Side-chain changes in a minibinder against a Pedobacter MmcQ-like protein

The starting design was a helical minibinder of 84 residues, and modelling found no settled position for it on its target, an MmcQ-like protein from Pedobacter. All structures and binding effects described here were computed, not measured.

Target sequence: MTPDSFRELALSFENVVETPNVNKNSFKVDEKIFITIDNVNMKAVFRLTPKEQQKFSDLDPSAIYPAQAGWGKQGWTIFELNFIEAETIEEVLKLSYCSAAPDELAAKYK

Starting design: SEKEKIVDEMKLMMINYAQFDGAQILLDVSNEEDDEKKKEKVKLLDELFDLMFDVVDNYEKYSLEELKKKKEEYKKKFKKIVNQ

In silico complex, binder last:
């Protein structure tokens, strides 16, 4: 998945706003960031539940792994986007968006 | 309860921080190749989580005054991370 494809996918969710910062881009809904991507290294960080973190990490631990330190224990998970199928990236994006969005917006994607 | 309100406030502070500054810091740490710089960044992140987890897991054991002190220490650590 390319940086442009990822950006288009993230912006496809209702009321998403992007906040570019040099090589990084953050996407938020209702003033809550649900994903931050490093477009040079093609890494993204998502807040997942520990159960979701285990589920996705089990798919490919070299490409999907807990963030450093105690952040990883809380469910913060790094995704190496160049090594992950687009369908998986779409699923994780939806999960992150729905966790951040107001219930009435999130319901549209459940 | 007043203790649970402190716990919820500290959780909210971490969520808000991670959504603005913390996510970018996690990516920077992941990409850091200098071992000493990486250790320093990890230590700062660990101190925040250790304090939050201590409060989340043990709040019933602490007095309200102790929890208020831990909340203030937590706020100071956030300021240190922002100012580095």

Each trial changed the reference, meaning the best design up to that point, and was compared with it.

Trial 1 put phenylalanine in place of Ala23 and leucine in place of Gln24 in the binder's second helix, and isoleucine in place of Phe49 in its third. None had an identifiable target partner. The variant was predicted to engage the target about as strongly as the reference did. It also lacked a reliable pose and was set aside.

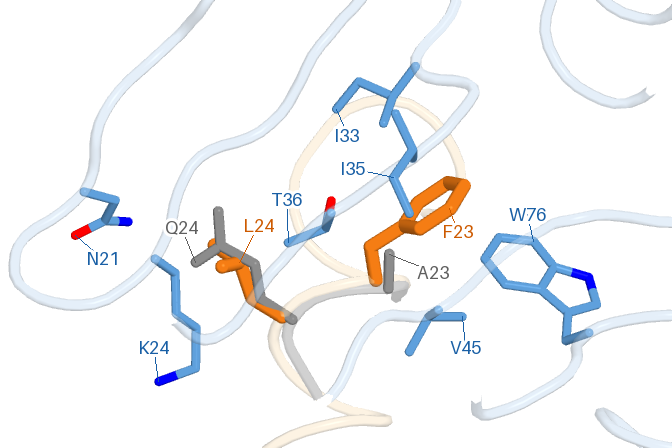
Phenylalanine in place of Ala23 and leucine in place of Gln24, with old side chains gray, new ones orange and target residues, including Ile33, Thr36 and Trp76, blue. Throughout, dashed lines are the polar contacts of just the one model drawn; the text counts only contacts that most of the models share.

Trial 2 put glycine in place of Leu26, in the second helix of the still unplaced binder. This was a predicted loss for binding. No pose emerged to explain it, though glycine removes a hydrophobic side chain and tends to loosen helices.

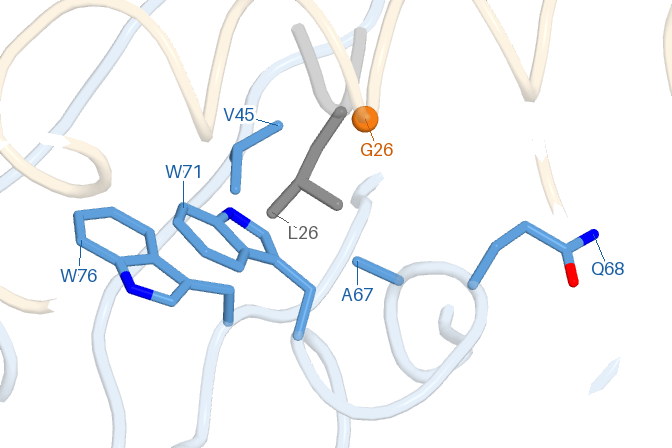
Glycine in place of Leu26, with target Ala67, Trp71 and Trp76.

Trial 3 put glutamate in place of Gln19, in the loop before the second helix, and tyrosine in place of Leu45, in the third. Neither had known contacts. The model flagged the pair as probably indistinguishable from the reference. The pose remained uncertain, and neither was kept.

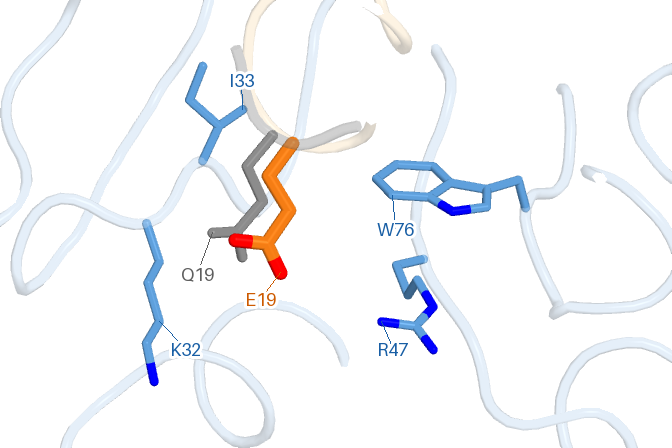
Glutamate in place of Gln19, with target Lys32, Ile33 and Arg47.

Trial 4 put alanine in place of Val29, in the second helix, and histidine in place of Phe49, both without defined partners. With these in place, the target was predicted to be engaged about as well as by the reference. The binder again failed to settle, and the starting design stood.

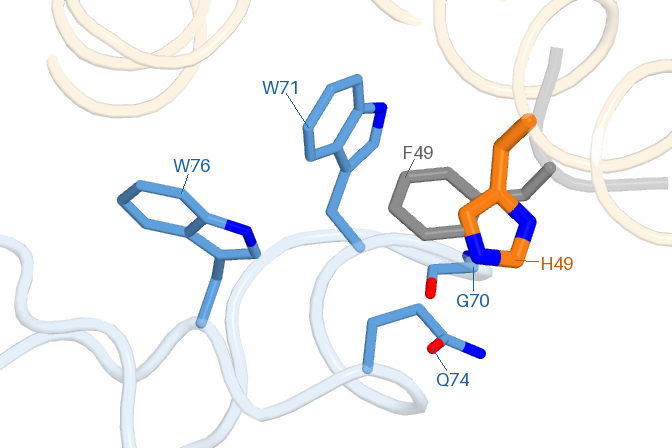
Histidine in place of Phe49, with target Gly70, Trp71 and Gln74.

Trial 5 put aspartate in place of Gln19, serine in place of Asn31 in the second helix, and histidine in place of Phe49, none with established contacts. The computed effect on binding was favorable, and this became the reference, now with a definite pose. His49 lay against the target's Gly70 and Trp71, hydrogen-bonding to the Gly70 backbone and to Gln74. Ser31 hydrogen-bonded to target Asn41, and Asp19 grazed target Ile33. Histidine offers polar atoms that phenylalanine lacks, but it had brought no gain in trial 4, so the credit stayed with the combination.

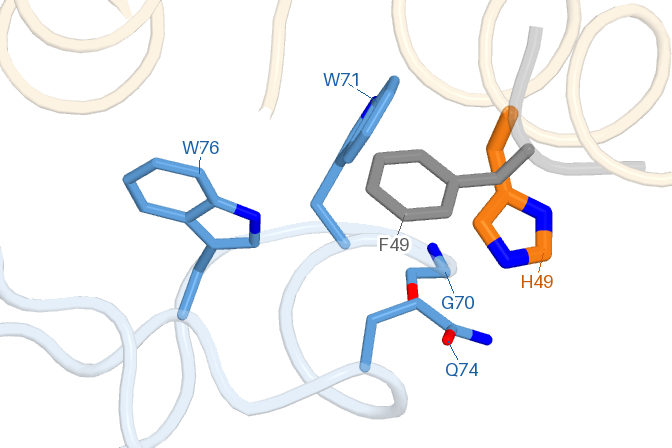
Histidine in place of Phe49, with target Gly70, Trp71, Gln74 and Trp76.

Trial 6 put glutamate in place of Ser30, glycine in place of Asp46 and glycine in place of Met52. On the target, Ser30 had hydrogen-bonded to Lys43, Asp46 had touched Ala69 and bonded to the Gly70 backbone, and Met52 had rested on Trp71. The variant was predicted to engage the target far less strongly than the reference did. The pose dissolved, perhaps because both helices lost contacts at once.

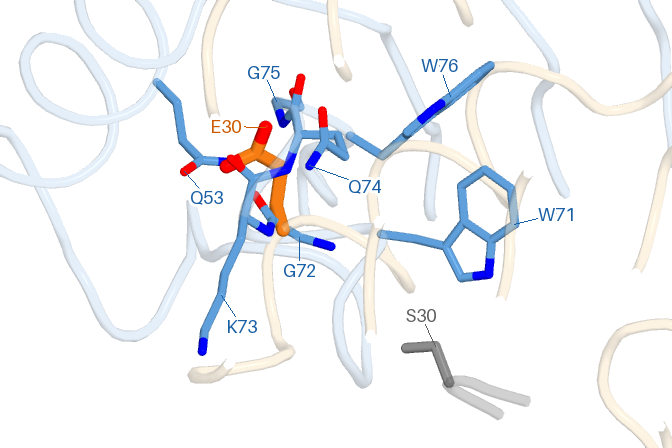
Glutamate in place of Ser30, with the variant laid onto the earlier pose and target Trp71, Lys73 and Gln74 drawn.

Trial 7 put methionine in place of Leu26, which sat against target Ala67, Trp71 and Trp76, and phenylalanine in place of Asp28, which formed a salt bridge with target Lys24. The pair was a large predicted loss for binding, and no dependable pose remained. Phenylalanine cannot pair with lysine's charge, and flexible methionine may have fitted the tryptophans less well.

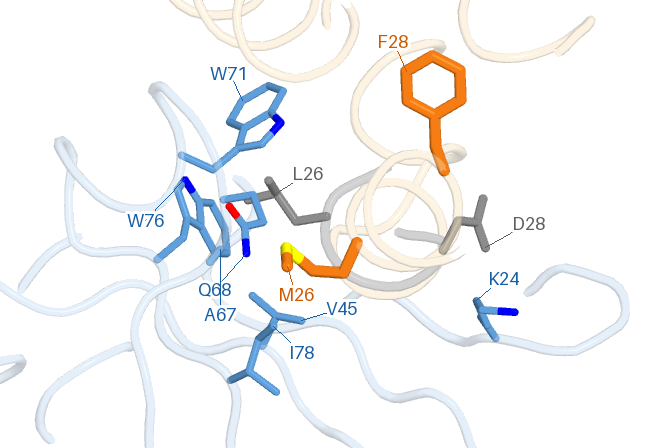
Methionine in place of Leu26 and phenylalanine in place of Asp28, with target Lys24, Trp71 and Trp76.

Trial 8 put glycine in place of Asp46, which met target Ala69 and Gly70, and glutamate in place of Phe53, which leaned on target Gln74. The model flagged this as probably tighter than the reference, and both changes were carried forward. The new residues only brushed Ala69 and Gln74, respectively. However, the binder's Leu45 now reached target Ala69 and its Leu48 reached Trp71, while its Val29 and Val42 drew back from Gln68. The third helix may have seated better.

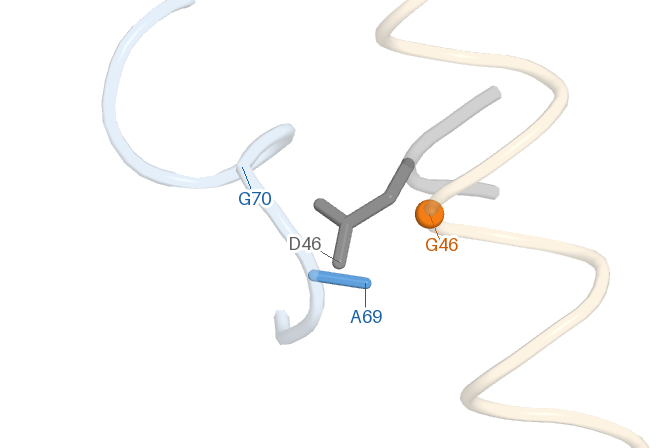
Glycine in place of Asp46, with target Ala69 and Gly70.

Trial 9 put glutamate in place of Leu45, which contacted target Ala69 and Trp71 and hydrogen-bonded to the latter through its backbone. With this in place, the target was predicted to be engaged far worse than by the reference. The binder lost its pose, plausibly because a charge was costly beside these nonpolar side chains.

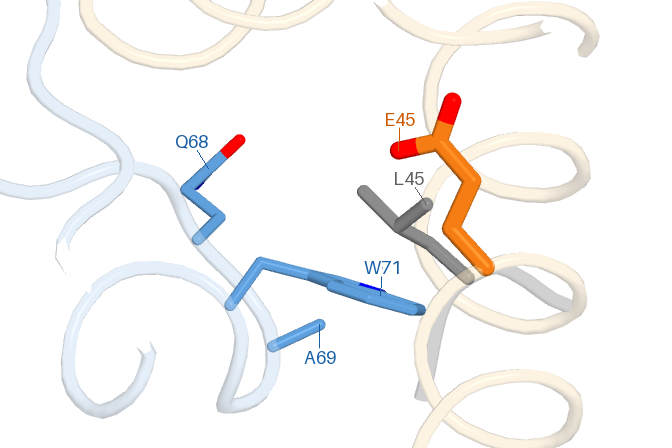
Glutamate in place of Leu45, with the variant laid onto the earlier pose beside target Gln68, Ala69 and Trp71.

Trial 10 put alanine in place of Leu26, the partner of target Ala67, Trp71 and Trp76, and proline in place of Asp28, the partner of target Lys24. The computed effect on binding was severely detrimental, and the pose became uncertain. Less hydrophobic bulk, a missing salt bridge and a proline within the helix could each have contributed.

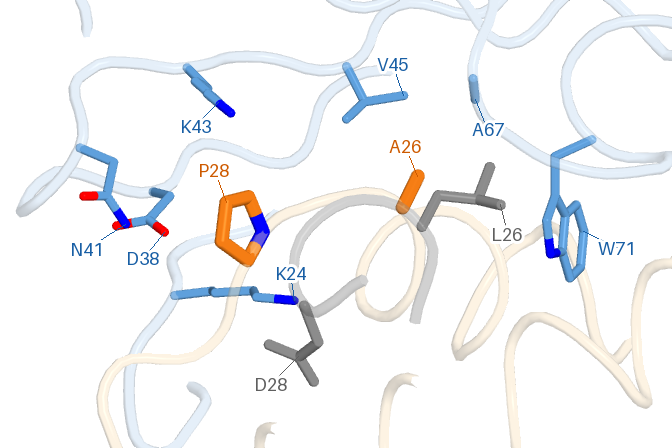
Alanine in place of Leu26 and proline in place of Asp28, with target Lys24, Ala67 and Trp71.

Trial 11 put proline in place of Ala23, which touched target Trp76 from the start of the second helix. The variant was predicted to engage the target more strongly than the reference did, and replaced it. Pro23 lay against both Trp76 and Ile33 of the target, and the binder's Gln24 gained contact with target Thr36. Proline is well tolerated in a helix's first turn, and its ring probably filled this hydrophobic spot better.

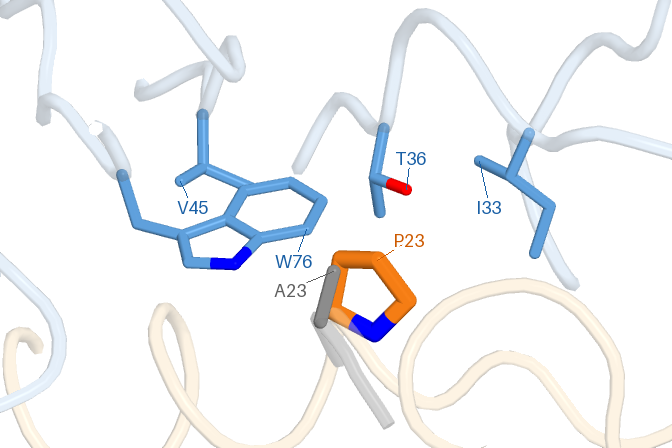
Proline in place of Ala23, with target Ile33, Thr36 and Trp76.

Trial 12 put glutamate in place of Asp21 and tyrosine in place of His49. Asp21, in the loop, had touched target Ile33 and hydrogen-bonded to Ser26 and Thr36, while His49 had bonded to target Gly70 and Gln74. This was a large predicted loss for binding. Glu21 held no steady contact, and Tyr49 kept the packing and the Gln74 bond but lost the bond to the Gly70 backbone. The binder's Met14 and Ile15 also left target Trp76. Either longer side chain may have spoiled a close polar fit.

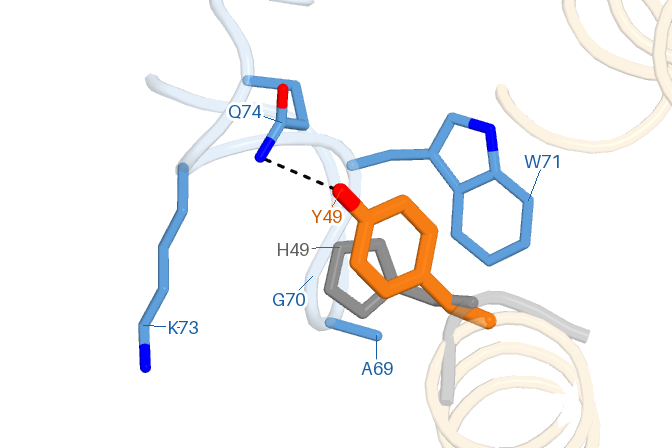
Tyrosine in place of His49, with target Gly70, Trp71 and Gln74.

Trial 13 put histidine in place of Met14, asparagine in place of Phe20 and leucine in place of Val42. Met14, in the loop, had spanned target Trp71 and Trp76, Phe20 had no steady partner, and Val42 had skimmed target Gln68 and Ala69. The model flagged the set as probably much looser than the reference. His14 kept Trp71 and bonded to target Gln74, but both it and the binder's Ile15 lost Trp76. Asn20 grazed target Lys28 and Ile33, and Leu42 met Gln68. The new contacts apparently did not compensate for the lost packing.

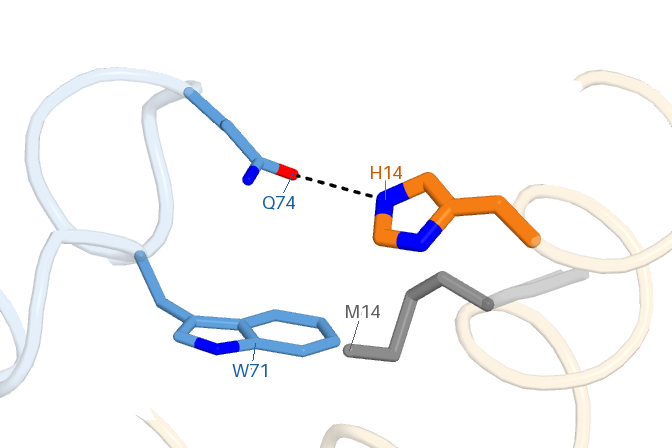
Histidine in place of Met14, with the old binder laid onto the new pose beside target Trp71 and Gln74.

Trial 14 put glutamate in place of Ile15, asparagine in place of Asp19 and glutamate in place of Lys80, in the fourth helix. Only Ile15 had steady partners, target Lys32 and Trp76. With these in place, the target was predicted to be engaged worse than by the reference. Asn19 bonded to the backbone of target Ile33, but neither glutamate held a contact, and the binder's Met14 slipped off Trp76. Losing hydrophobic cover on that tryptophan was a likely cost.

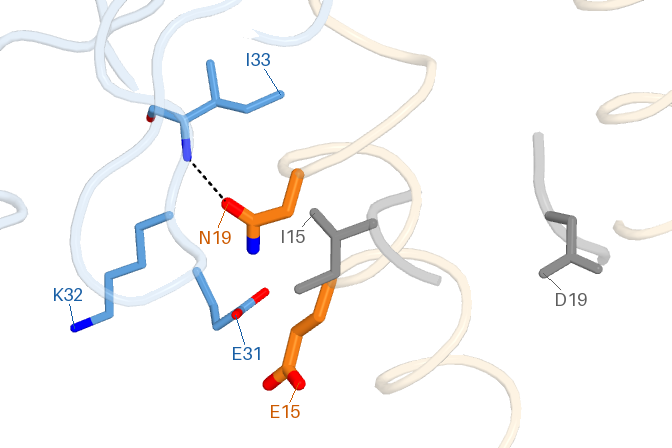
Glutamate in place of Ile15 and asparagine in place of Asp19, with the old binder laid onto the new pose beside target Glu31, Lys32 and Ile33.

Trial 15 put alanine in place of Val29, alanine in place of Lys39 and phenylalanine in place of Met52. Val29 had brushed target Gln68, Lys39 had no steady partner, and Met52 had rested on target Trp71 and Gln74. The computed effect on binding was favorable, and all three were kept. Their partners stayed the same, while the binder's Leu26 lost target Val45 and its Leu45 lost Ala69. Phenylalanine may have suited Trp71, but the contacts did not explain the gain.

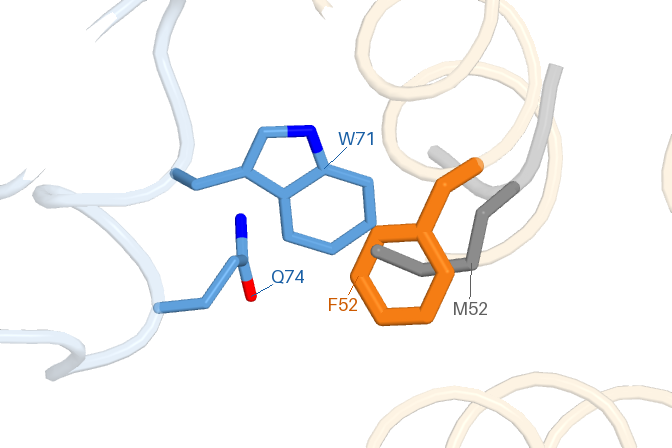
Phenylalanine in place of Met52, with target Trp71 and Gln74.

Trial 16 put tyrosine in place of Asp21, alanine in place of Ser30 and alanine in place of Val56, in the third helix. Asp21 had hydrogen-bonded to target Ser26 and Ser30 to target Lys43, while Val56 had no steady partner. The variant was predicted to engage the target far less strongly than the reference did. Tyr21 and Ala56 held no contacts, and Ala30 only grazed target Lys43 and Ile78. Hydrogen bonds had gone with little to replace them, which may account for the loss.

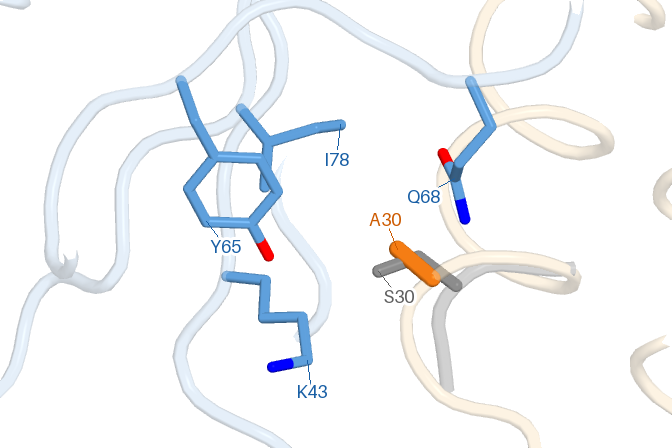
Alanine in place of Ser30, with target Lys43, Gln68 and Ile78.

Trial 17 put leucine in place of Ser30, which bonded to target Lys43, and leucine in place of Phe52, which lay on target Trp71 and Gln74. The pair was a predicted gain for binding and became the reference. Leu52 kept the same partners, and Leu30 nestled against target Lys43, Gln68 and Ile78, although the binder's Ser31 left Asn41 and its Leu45 packed less on Trp71. Hydrophobic bulk at position 30 may have repaid the lost hydrogen bonds as alanine could not, though neither leucine was tested alone.

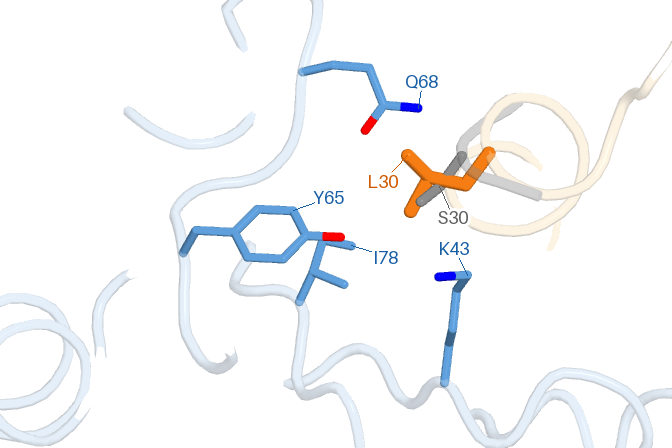
Leucine in place of Ser30, with target Lys43, Tyr65, Gln68 and Ile78.

Trial 18 put glutamate in place of Gln24, which hydrogen-bonded to target Asn21 and touched Lys24 and Thr36. The model flagged it as probably much looser than the reference. Glu24 kept Asn21 and Lys24 but lost Thr36. In the binder's loop, Met14 left target Trp76, and Ile15 gave up its packing and backbone bond with target Ile33 while picking up Arg47. The side chain's shape hardly changed, so its charge, close to the binder's Asp21 and Asp28, was the likely cause.

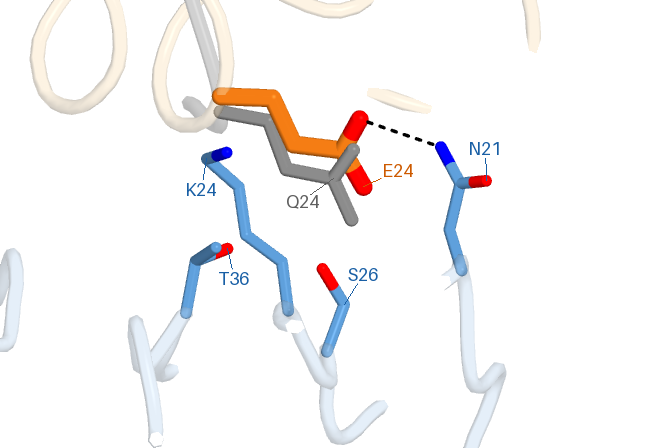
Glutamate in place of Gln24, with target Asn21, Lys24 and Thr36.

The best design overall came from trial 17. It had a confidently modelled interface and was predicted to bind far better than the start. It carried Asp19, Pro23, Ala29, Leu30, Ser31, Ala39, Gly46, His49, Leu52 and Glu53.

Final design: SEKEKIVDEMKLMMINYADFDGPQILLDALSEEDDEKKAEKVKLLGELHDLLEDVVDNYEKYSLEELKKKKEEYKKKFKKIVNQ

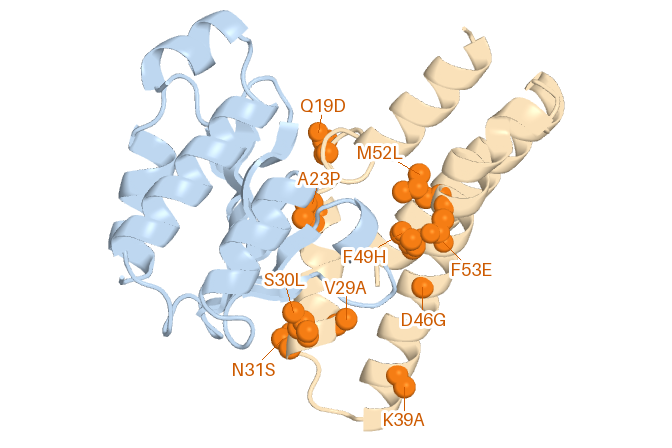
The whole final complex, with the target pale blue, the binder pale orange and side chains that differ from the start as orange spheres.

The predictions favored hydrophobic cover for the target's Trp71 and Trp76. The binder's Met14 and Leu26 touched both, Ile15 and Pro23 joined Trp76 to target Ile33, and Leu48 and Leu52 lay on Trp71. On the target's strands, binder Leu27 covered Thr36, Ile37 and Lys43 through Val45, with Leu30 alongside on Lys43 and Ile78.

Around this core, the favored polar residues were histidine at binder position 49 for target Gly70 and Gln74, neutral glutamine at 24 for Asn21, and short aspartate at 21 beside Ser26. Binder Asp28 and Glu53 formed salt bridges with target Lys24 and Lys73, respectively. The clearest things to avoid, each tested alone, were glutamate at binder position 24 or 45 and glycine at 26. On the weaker evidence of combined changes, the predictions also disfavored polar residues at 14 and 15, larger ones at 21, and giving up the acid at 28.